Biochemist: The target is a polymerase nucleotidyl transferase domain-containing protein from Synechococcales, possibly just one domain of it: MPVHAQRYWEQRLEEDRRLLEERRQNGLKQAQAAAKALRRQWPTVRAVHCFGSVLGDGFRDHSDLDLLVDGLPPEALLDAVSLAEQAGDLPVDLKRGEDLSDDLRARLLRTSQPL

The starting binder is an antibody Fv: VH: EVQLVQSGAEVKKPGSSVKVSCKASGYTFTSYWMHWVRQAPGQGLEWIGEILPEYGDTKYNQKFKDRATLTVDKSTSTAYMELSSLRSEDTAVYYCARLILFQPGGGLDVWGQGTLVTVSS VL: DIQMTQSPSSVSASVGDRVTITCKASQSISDYLAWYQQKPGKSPKLLIYKGDNLGSGVPSRFSDSGSGTDFTLTISSLQPEDFATYFCQQLLGLPFTFGGGTKVEIK

Folding the sequences together gives this model.
């Protein structure tokens, strides 16, 4: 491989990695802002955790921001997703803790980050 | 779904300019290099240049560097290609296309539908 | 500039035929080559990139071989939807030049 082509594509790959990490970091900021907004809008919200790839393992360009919310009314789910998405650029996958089996909830919490 | 939707066909006089738009949806616009390619009627494909929307960094085919200008509007996820001092040989379909991520030497994985620019006296 | 020479310029073939298209670079491009399919009135579609990586939804009858200067696109059993024009593109160095194209026509 010619030296110029190697340098060009190494820089391009480094840019891709840097932009992906920046998107992940902005997703973490979105998670914090979303947690504050959710608590303000629904005072019954007791806890908000983020989980999944935004925490670093397997994050990709198309990754969602995964949120686990305790105390959110079931009728508020779509409004809560919308509110969380307004806090940043990632699409949001929001789960109510009350909708999950005990086993699934425990598995998600083991690798989650409280907000 | 990932889409690139371009502006409509244009008829231009020699010496004028054209600005073609390319609106992106369904993906992170700022993370992918956007390329511009043209195809004269009945002819092959010609690479014009590329832009990284996050920072506005550009590279041009030297053939076009004095006449082509690539820009973006991050707030609308829209890329633009402006070509000035138009000649009849600039008559072509103009495409935007995005570069695949994380693949050195990879190809253009999503293309706009093309914009016909006709230059006639 | 790196010149890309495609051959043949056209080929007439029947459904079920094995079709090969060649692309030659004026200097080594390693495996930095992409293949595109273009149907009349449509934009190009990425078929293969960087050797043997298939584009999204591209069937396995499409394959690429070669590296350096000589590349071959093979359609192992031509289907009715494969009648189109095919282009190669080198992505080693600016400007990222294309081959002249190969039109695959029904016999």
């Amino acid at each position: 491989m010619p030296v110029h082509a190697q340098r060009y594509w190494e820089q391009r790959l480094e840019e891709d990695r840097r932009l992906l990490e920046e998107r992940r970091q902005n997703g973490l900021k979105q998670a914090q802002a979303a947690a504050k907004a959710l608590r303000r809008q629904w005072p019954t919200v007791r806890a908000v955790h983020c989980f999944g790839s935004v925490l670093g393992d397997g994050f990709r360009d198309h990754s969602d921001l995964d949120l686990l919310v305790d105390g959110l009314p079931p009728e508020a789910l779509l409004d809560a997703v919308s509110l969380a998405e307004q806090a940043g650029d990632l699409p949001v996958d929001l789960k109510r803790g009350e909708d999950l089996s005990d086993d699934l909830r425990a598995r998600l919490l083991r690798t989650s980050q409280p907000l | 779904e990932v889409q690139l939707v371009q502006s409509g066909a244009e008829v231009k006089k020699p010496g004028s300019s054209v600005k073609v738009s390319c609106k992106a949806s369904g993906y992170t616009f700022t993370s992918y290099w956007m390329h511009w390619v043209r195809q004269a009627p009945g002819q092959g494909l010609e690479w014009i240049g590329e832009i990284l929307p996050e920072y506005g960094d550009t590279k041009y085919n030297q053939k076009f560097k004095d006449r082509a200008t690539l820009t973006v509007d991050k707030s609308t996820s829209t890329a633009y290609m402006e070509l000035s001092s138009l000649r009849s040989e600039d008559t072509a379909v103009y495409y935007c296309a995005r570069l695949i991520l994380f693949q050195p030497g990879g190809g253009l994985d999503v293309w706009g539908q093309g914009t016909l620019v006709t230059v006639s006296s | 500039d790196i010149q890309m020479t495609q051959s043949p310029s056209s080929v007439s073939a029947s459904v079920g035929d094995r079709v090969t298209i060649t692309c030659k670079a004026s200097q080594s491009i390693s495996d930095y080559l992409a293949w595109y399919q273009q149907k009349p009135g449509k934009s190009p579609k990425l078929l293969i990139y960087k050797g043997d990586n298939l584009g999204s939804g591209v069937p396995s009858r499409f394959s690429d071989s070669g590296s350096g200067t000589d590349f071959t696109l093979t359609i192992s059993s031509l289907q009715p939807e494969d009648f189109a024009t095919y282009f190669c593109q080198q992505l080693l160095g600016l400007p990222f030049t294309f081959g002249g194209g190969t039109k695959v026509e029904i016999k």

Where do they meet?

Structural biologist: Mostly along the target's helical stretch from A5 to R23, plus loop residues M1, P2 and D61. The light chain, LC, covers the end around Y8 and W9, while the heavy chain, HC, extends over R12, E15, D16 and L19. Binder residues carry HC or LC, and unprefixed ones belong to the target. Numbering is sequential along each chain, with no antibody scheme. All structures and binding effects here are computed rather than measured.

Biochemist: The first round is HC S31->D, in CDR-H1. What happens?

Structural biologist: The variant is less likely to bind than the start, by the model. The serine only grazes D16, L19 and D61. With aspartate the binder cannot be placed reliably, so repulsion from those target acids is just a plausible explanation. The serine stays.

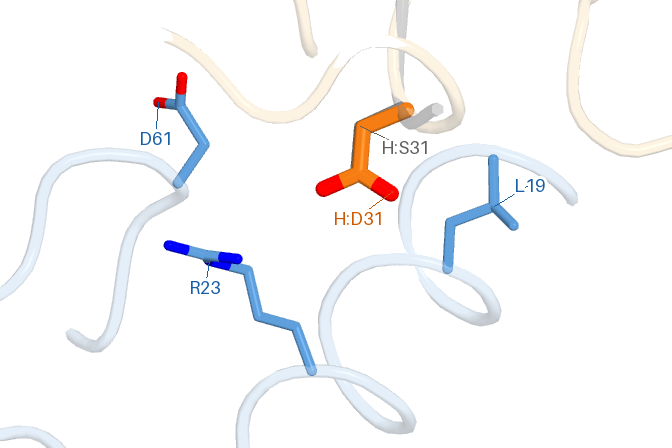
HC S31->D near target L19, R23 and D61, with the old side chain gray, the new one orange and target residues blue. Throughout, dashed lines are the polar contacts of just the one model drawn; a bond that most other predictions lack is treated as absent in the text.

Biochemist: What about HC L52->W, in CDR-H2?

Structural biologist: Predicted binding is again less likely. The leucine rests against L19, a natural hydrophobic pairing. Tryptophan may be awkwardly large here, but the modelled complex is too uncertain to show why it loses. The start remains the best design so far.

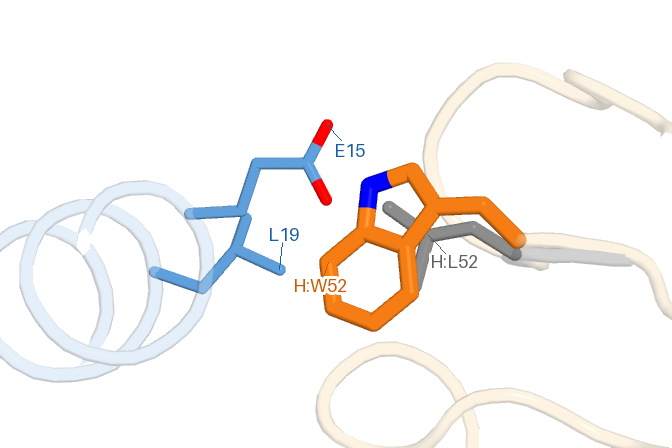
HC L52->W, laid onto the earlier design's pose, with target E15 and L19.

Biochemist: And HC L101->R, in CDR-H3?

Structural biologist: By the model, that design is far more likely to bind. Leucine merely lies against D61, offering nothing to its charge. Arginine forms salt bridges with D16 and D61 and hydrogen bonds to the D16 backbone, so a long, positive side chain appears to suit this acidic patch. Elsewhere, HC W33 and HC L52 settle against E15 and LC L91 against W9, while HC Y32 loses its hydrogen bond to D61. The replacement is carried forward.

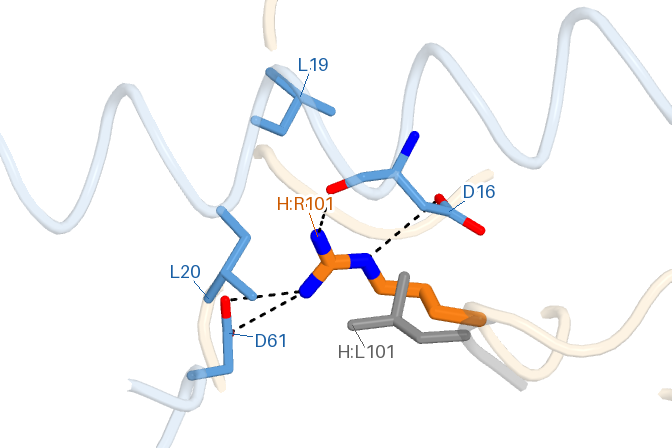
HC L101->R with target D16, L19, L20 and D61.

Biochemist: How does HC R101->H compare at that position?

Structural biologist: It makes binding far less likely, according to the model. Histidine touches D61, but the salt bridges and the backbone hydrogen bond disappear. Being shorter and mostly neutral, it probably shares leucine's inability to link the acids. Arginine is kept.

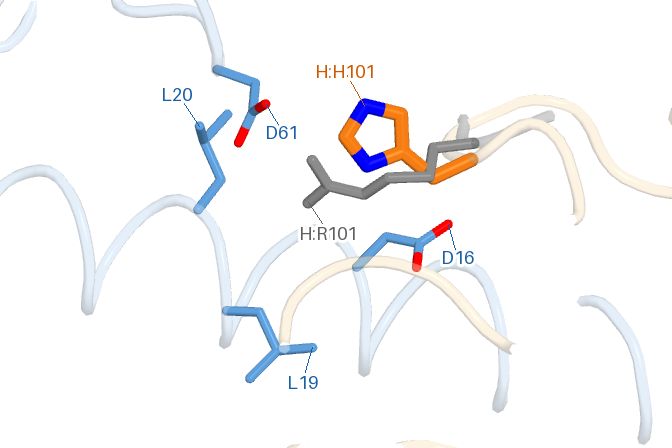
HC R101->H with target D16, L19, L20 and D61.

Biochemist: Over in CDR-L3, what does LC L94->A do?

Structural biologist: The model finds it about as likely to bind as the best design so far. Leucine leans on Y8, whereas alanine makes no lasting contact, which suggests that this packing contributes little. The replacement is not adopted.

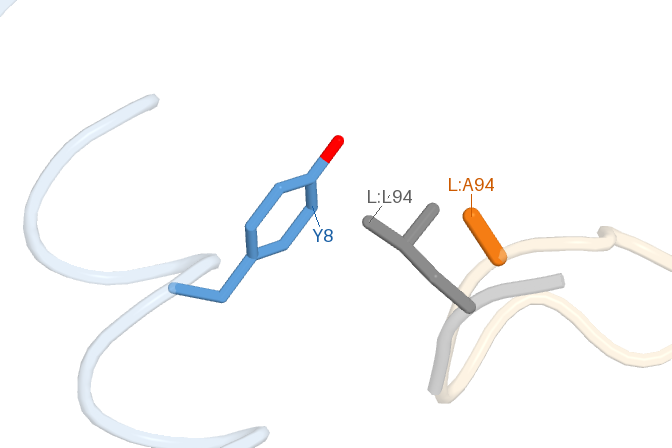
LC L94->A with target Y8.

Biochemist: The next round is HC D57->N, in CDR-H2. How does it fare?

Structural biologist: The predicted chance of binding is essentially unchanged. Aspartate sits near the similarly negative E15, and neutral asparagine just brushes that residue. Removing a repulsion sounds useful, but this one may be weak or screened by water. The aspartate remains.

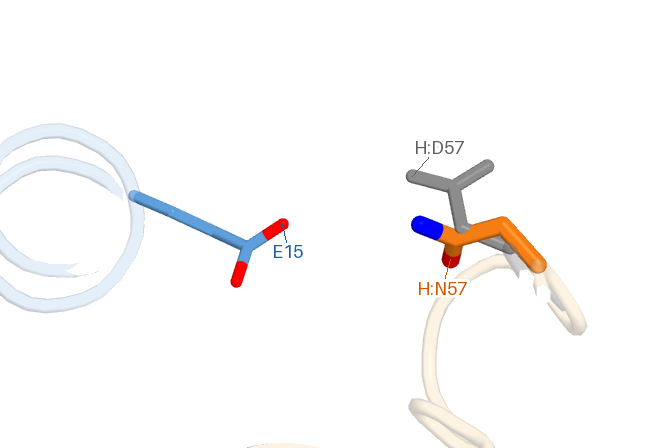
HC D57->N with target E15.

Biochemist: What comes of HC L99->R, in CDR-H3?

Structural biologist: This variant is more likely to bind, by the model, and becomes the best design so far. Arginine preserves leucine's contact with W9, adds a hydrogen bond to Y8 and lies alongside R12. That brings positive charges together, and HC E50 loses its salt bridge to R12. Presumably the new bond and packing outweigh those costs.

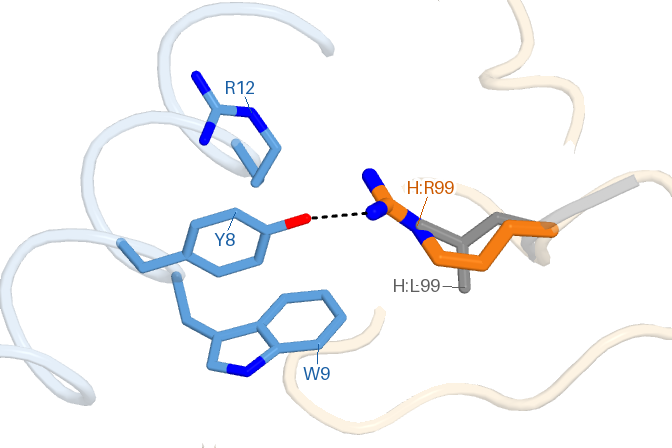
HC L99->R with target Y8, W9 and R12.

Biochemist: And arginine in CDR-L3, with LC F96->R?

Structural biologist: Binding becomes far less likely in the prediction. Phenylalanine nestles against Y8 and W9, and the arginine variant yields no dependable arrangement. Losing the aromatic ring and adding charge near HC R99 could both hurt, though that is inference. Phenylalanine stays.

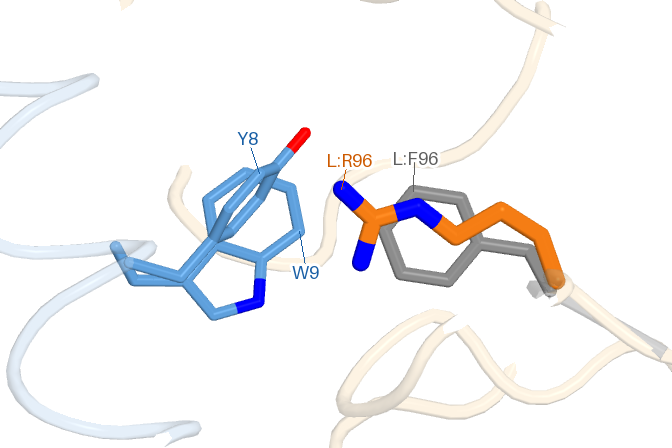
LC F96->R, laid onto the earlier design's pose, with target Y8 and W9.

Biochemist: This round combines HC W33->F in CDR-H1, HC R99->L in CDR-H3 and LC Y32->W in CDR-L1. What is the result?

Structural biologist: Together they leave the design far less likely to bind, by the model. HC F33 still meets R12 but lacks tryptophan's ring NH, and both the hydrogen bond and the packing with E15 go. HC L99 retains W9 while giving up Y8 and R12. LC W32 keeps the W9 contact and adds M1, and the HC E50 salt bridge to R12 returns. The lost hydrogen bonds may matter most, but the drop cannot be assigned to one replacement. None is kept.

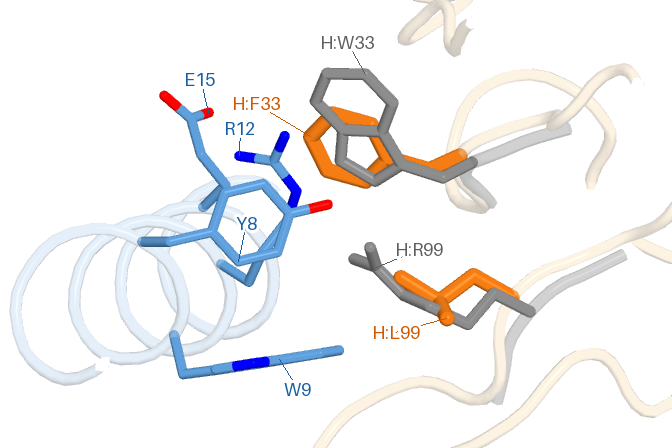
HC R99->L and HC W33->F with target Y8, W9, R12 and E15.

Biochemist: What about HC Y32->N, in CDR-H1?

Structural biologist: The model rates it far less likely to bind, and gives no trustworthy placement. In the best design so far this tyrosine only skims D61, so its contacts don't explain such a large effect. Perhaps the ring supports the surrounding loops. It is retained.

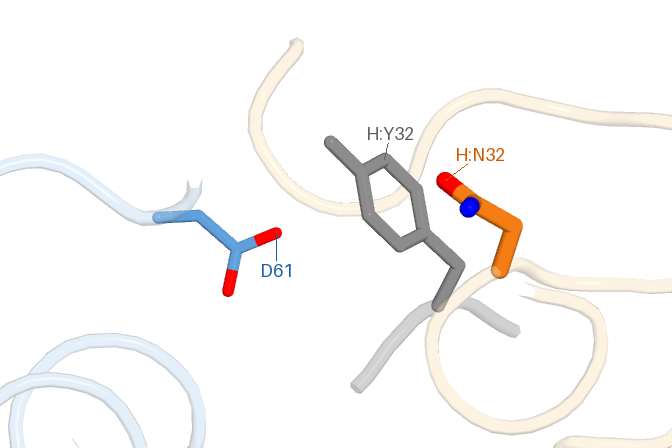
HC Y32->N with target D61.

Biochemist: Back in CDR-L3, how does LC F96->Y do?

Structural biologist: It is less likely to bind, by the model. Tyrosine stays against W9 and trades packing with Y8 for a hydrogen bond to it. Meanwhile HC R99 loses its own bond to Y8 and its contact with R12. The added hydroxyl may compete with that arginine, so a new hydrogen bond need not be a net gain. Phenylalanine stays again.

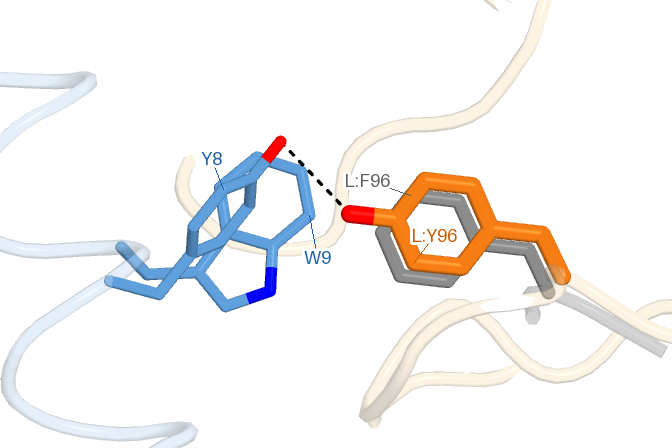
LC F96->Y with target Y8 and W9.

Biochemist: Now take HC E54->A in CDR-H2, HC Q103->S in CDR-H3 and LC G93->D in CDR-L3 together. What happens?

Structural biologist: Modelled binding is more likely, and all three are carried forward. HC A54 still contacts L19 but removes a negative charge near E22. HC S103, like the glutamine, hardly reaches W9. LC D93 sits against A5, where glycine had no consistent contact. LC L92 also gains a backbone hydrogen bond to W9, although some HC packing with E15 and R12 is lost. Charge relief and a closer CDR-L3 fit are both reasonable explanations, and this round cannot separate them.

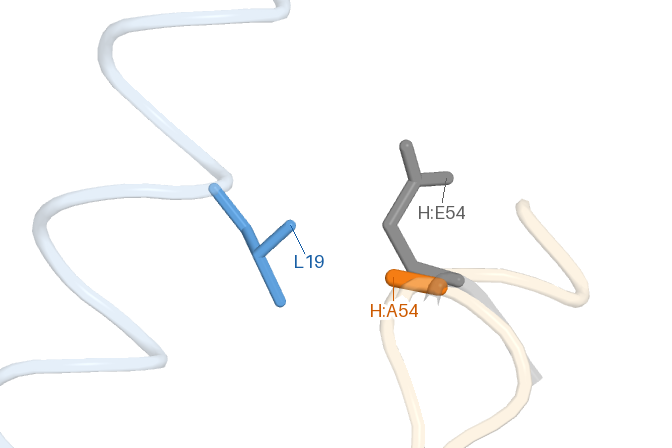
HC E54->A with target L19.

Biochemist: And HC Y32->H in CDR-H1, with HC L52->W in CDR-H2 and LC L92->I in CDR-L3?

Structural biologist: That combination is predicted to be less likely to bind than the best design so far. HC H32 loses the faint touch on D61, while HC W52 reaches E15 as well as L19. LC I92 holds on to M1 but loses A5 and the backbone hydrogen bond to W9, possibly because branching near the backbone shifts the loop. HC L52->W was unfavorable alone on the starting design, but any of these could contribute here. All are dropped.

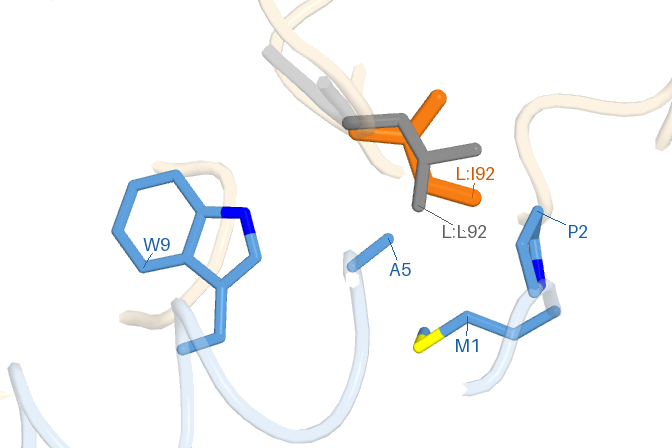
LC L92->I with target M1, P2, A5 and W9.

Biochemist: What does HC F102->V do in CDR-H3?

Structural biologist: By the model, it makes the design far less likely to bind. Phenylalanine spreads across D16, R17 and L20. Valine maintains the D16 contact and backbone hydrogen bond but falls short of R17 and L20. A new hydrogen bond from HC Y55 to E22 apparently cannot make up for the lost surface, so phenylalanine remains.

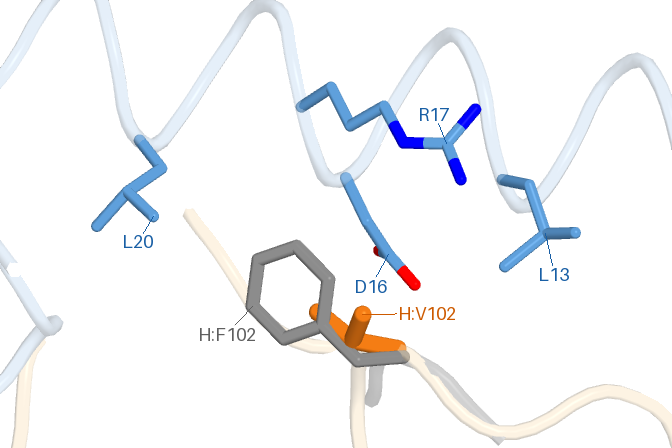
HC F102->V with target L13, D16, R17 and L20.

Biochemist: Which design comes out best overall?

Structural biologist: The one from round twelve, carrying HC E54->A, HC L99->R, HC L101->R, HC Q103->S and LC G93->D. Its interface is confidently predicted, and the model finds it far more likely to bind than the start.

Its sequence is: VH: EVQLVQSGAEVKKPGSSVKVSCKASGYTFTSYWMHWVRQAPGQGLEWIGEILPAYGDTKYNQKFKDRATLTVDKSTSTAYMELSSLRSEDTAVYYCARRIRFSPGGGLDVWGQGTLVTVSS VL: DIQMTQSPSSVSASVGDRVTITCKASQSISDYLAWYQQKPGKSPKLLIYKGDNLGSGVPSRFSDSGSGTDFTLTISSLQPEDFATYFCQQLLDLPFTFGGGTKVEIK

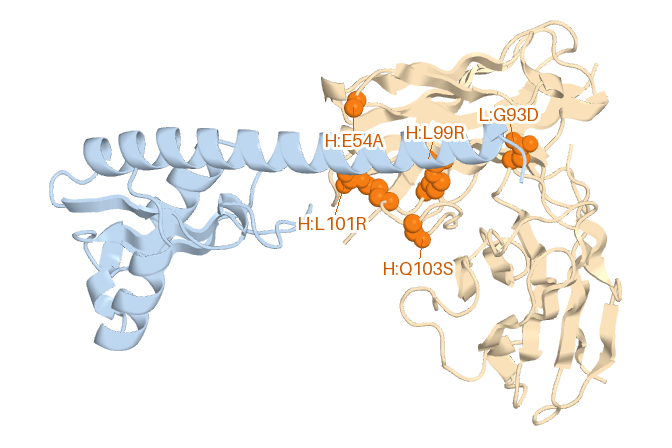
The whole final complex, with the target pale blue, the binder pale orange and side chains that differ from the start as orange spheres.

Biochemist: So what does this target want from a binder?

Structural biologist: The predictions favor an interface carried by CDR-H3: arginine at HC 101 to bridge D16 and D61, a broad aromatic ring at HC 102 to cover R17 and L20, and arginine at HC 99 to engage Y8 and W9. They also favor phenylalanine at LC 96 against those same aromatics, and tyrosine at HC 32 despite its slight contact. Support for HC W33, HC A54, HC S103, LC L92 and LC D93 comes only from combined replacements, while LC 94 and HC 57 tolerate the changes tried.

The predictions argue against leucine or histidine at HC 101, a small side chain at HC 102, arginine or tyrosine at LC 96, aspartate at HC 31 and tryptophan at HC 52. Overall, they prefer positive charge that can reach the target's acidic patch, with the aromatic packing along the helix left intact.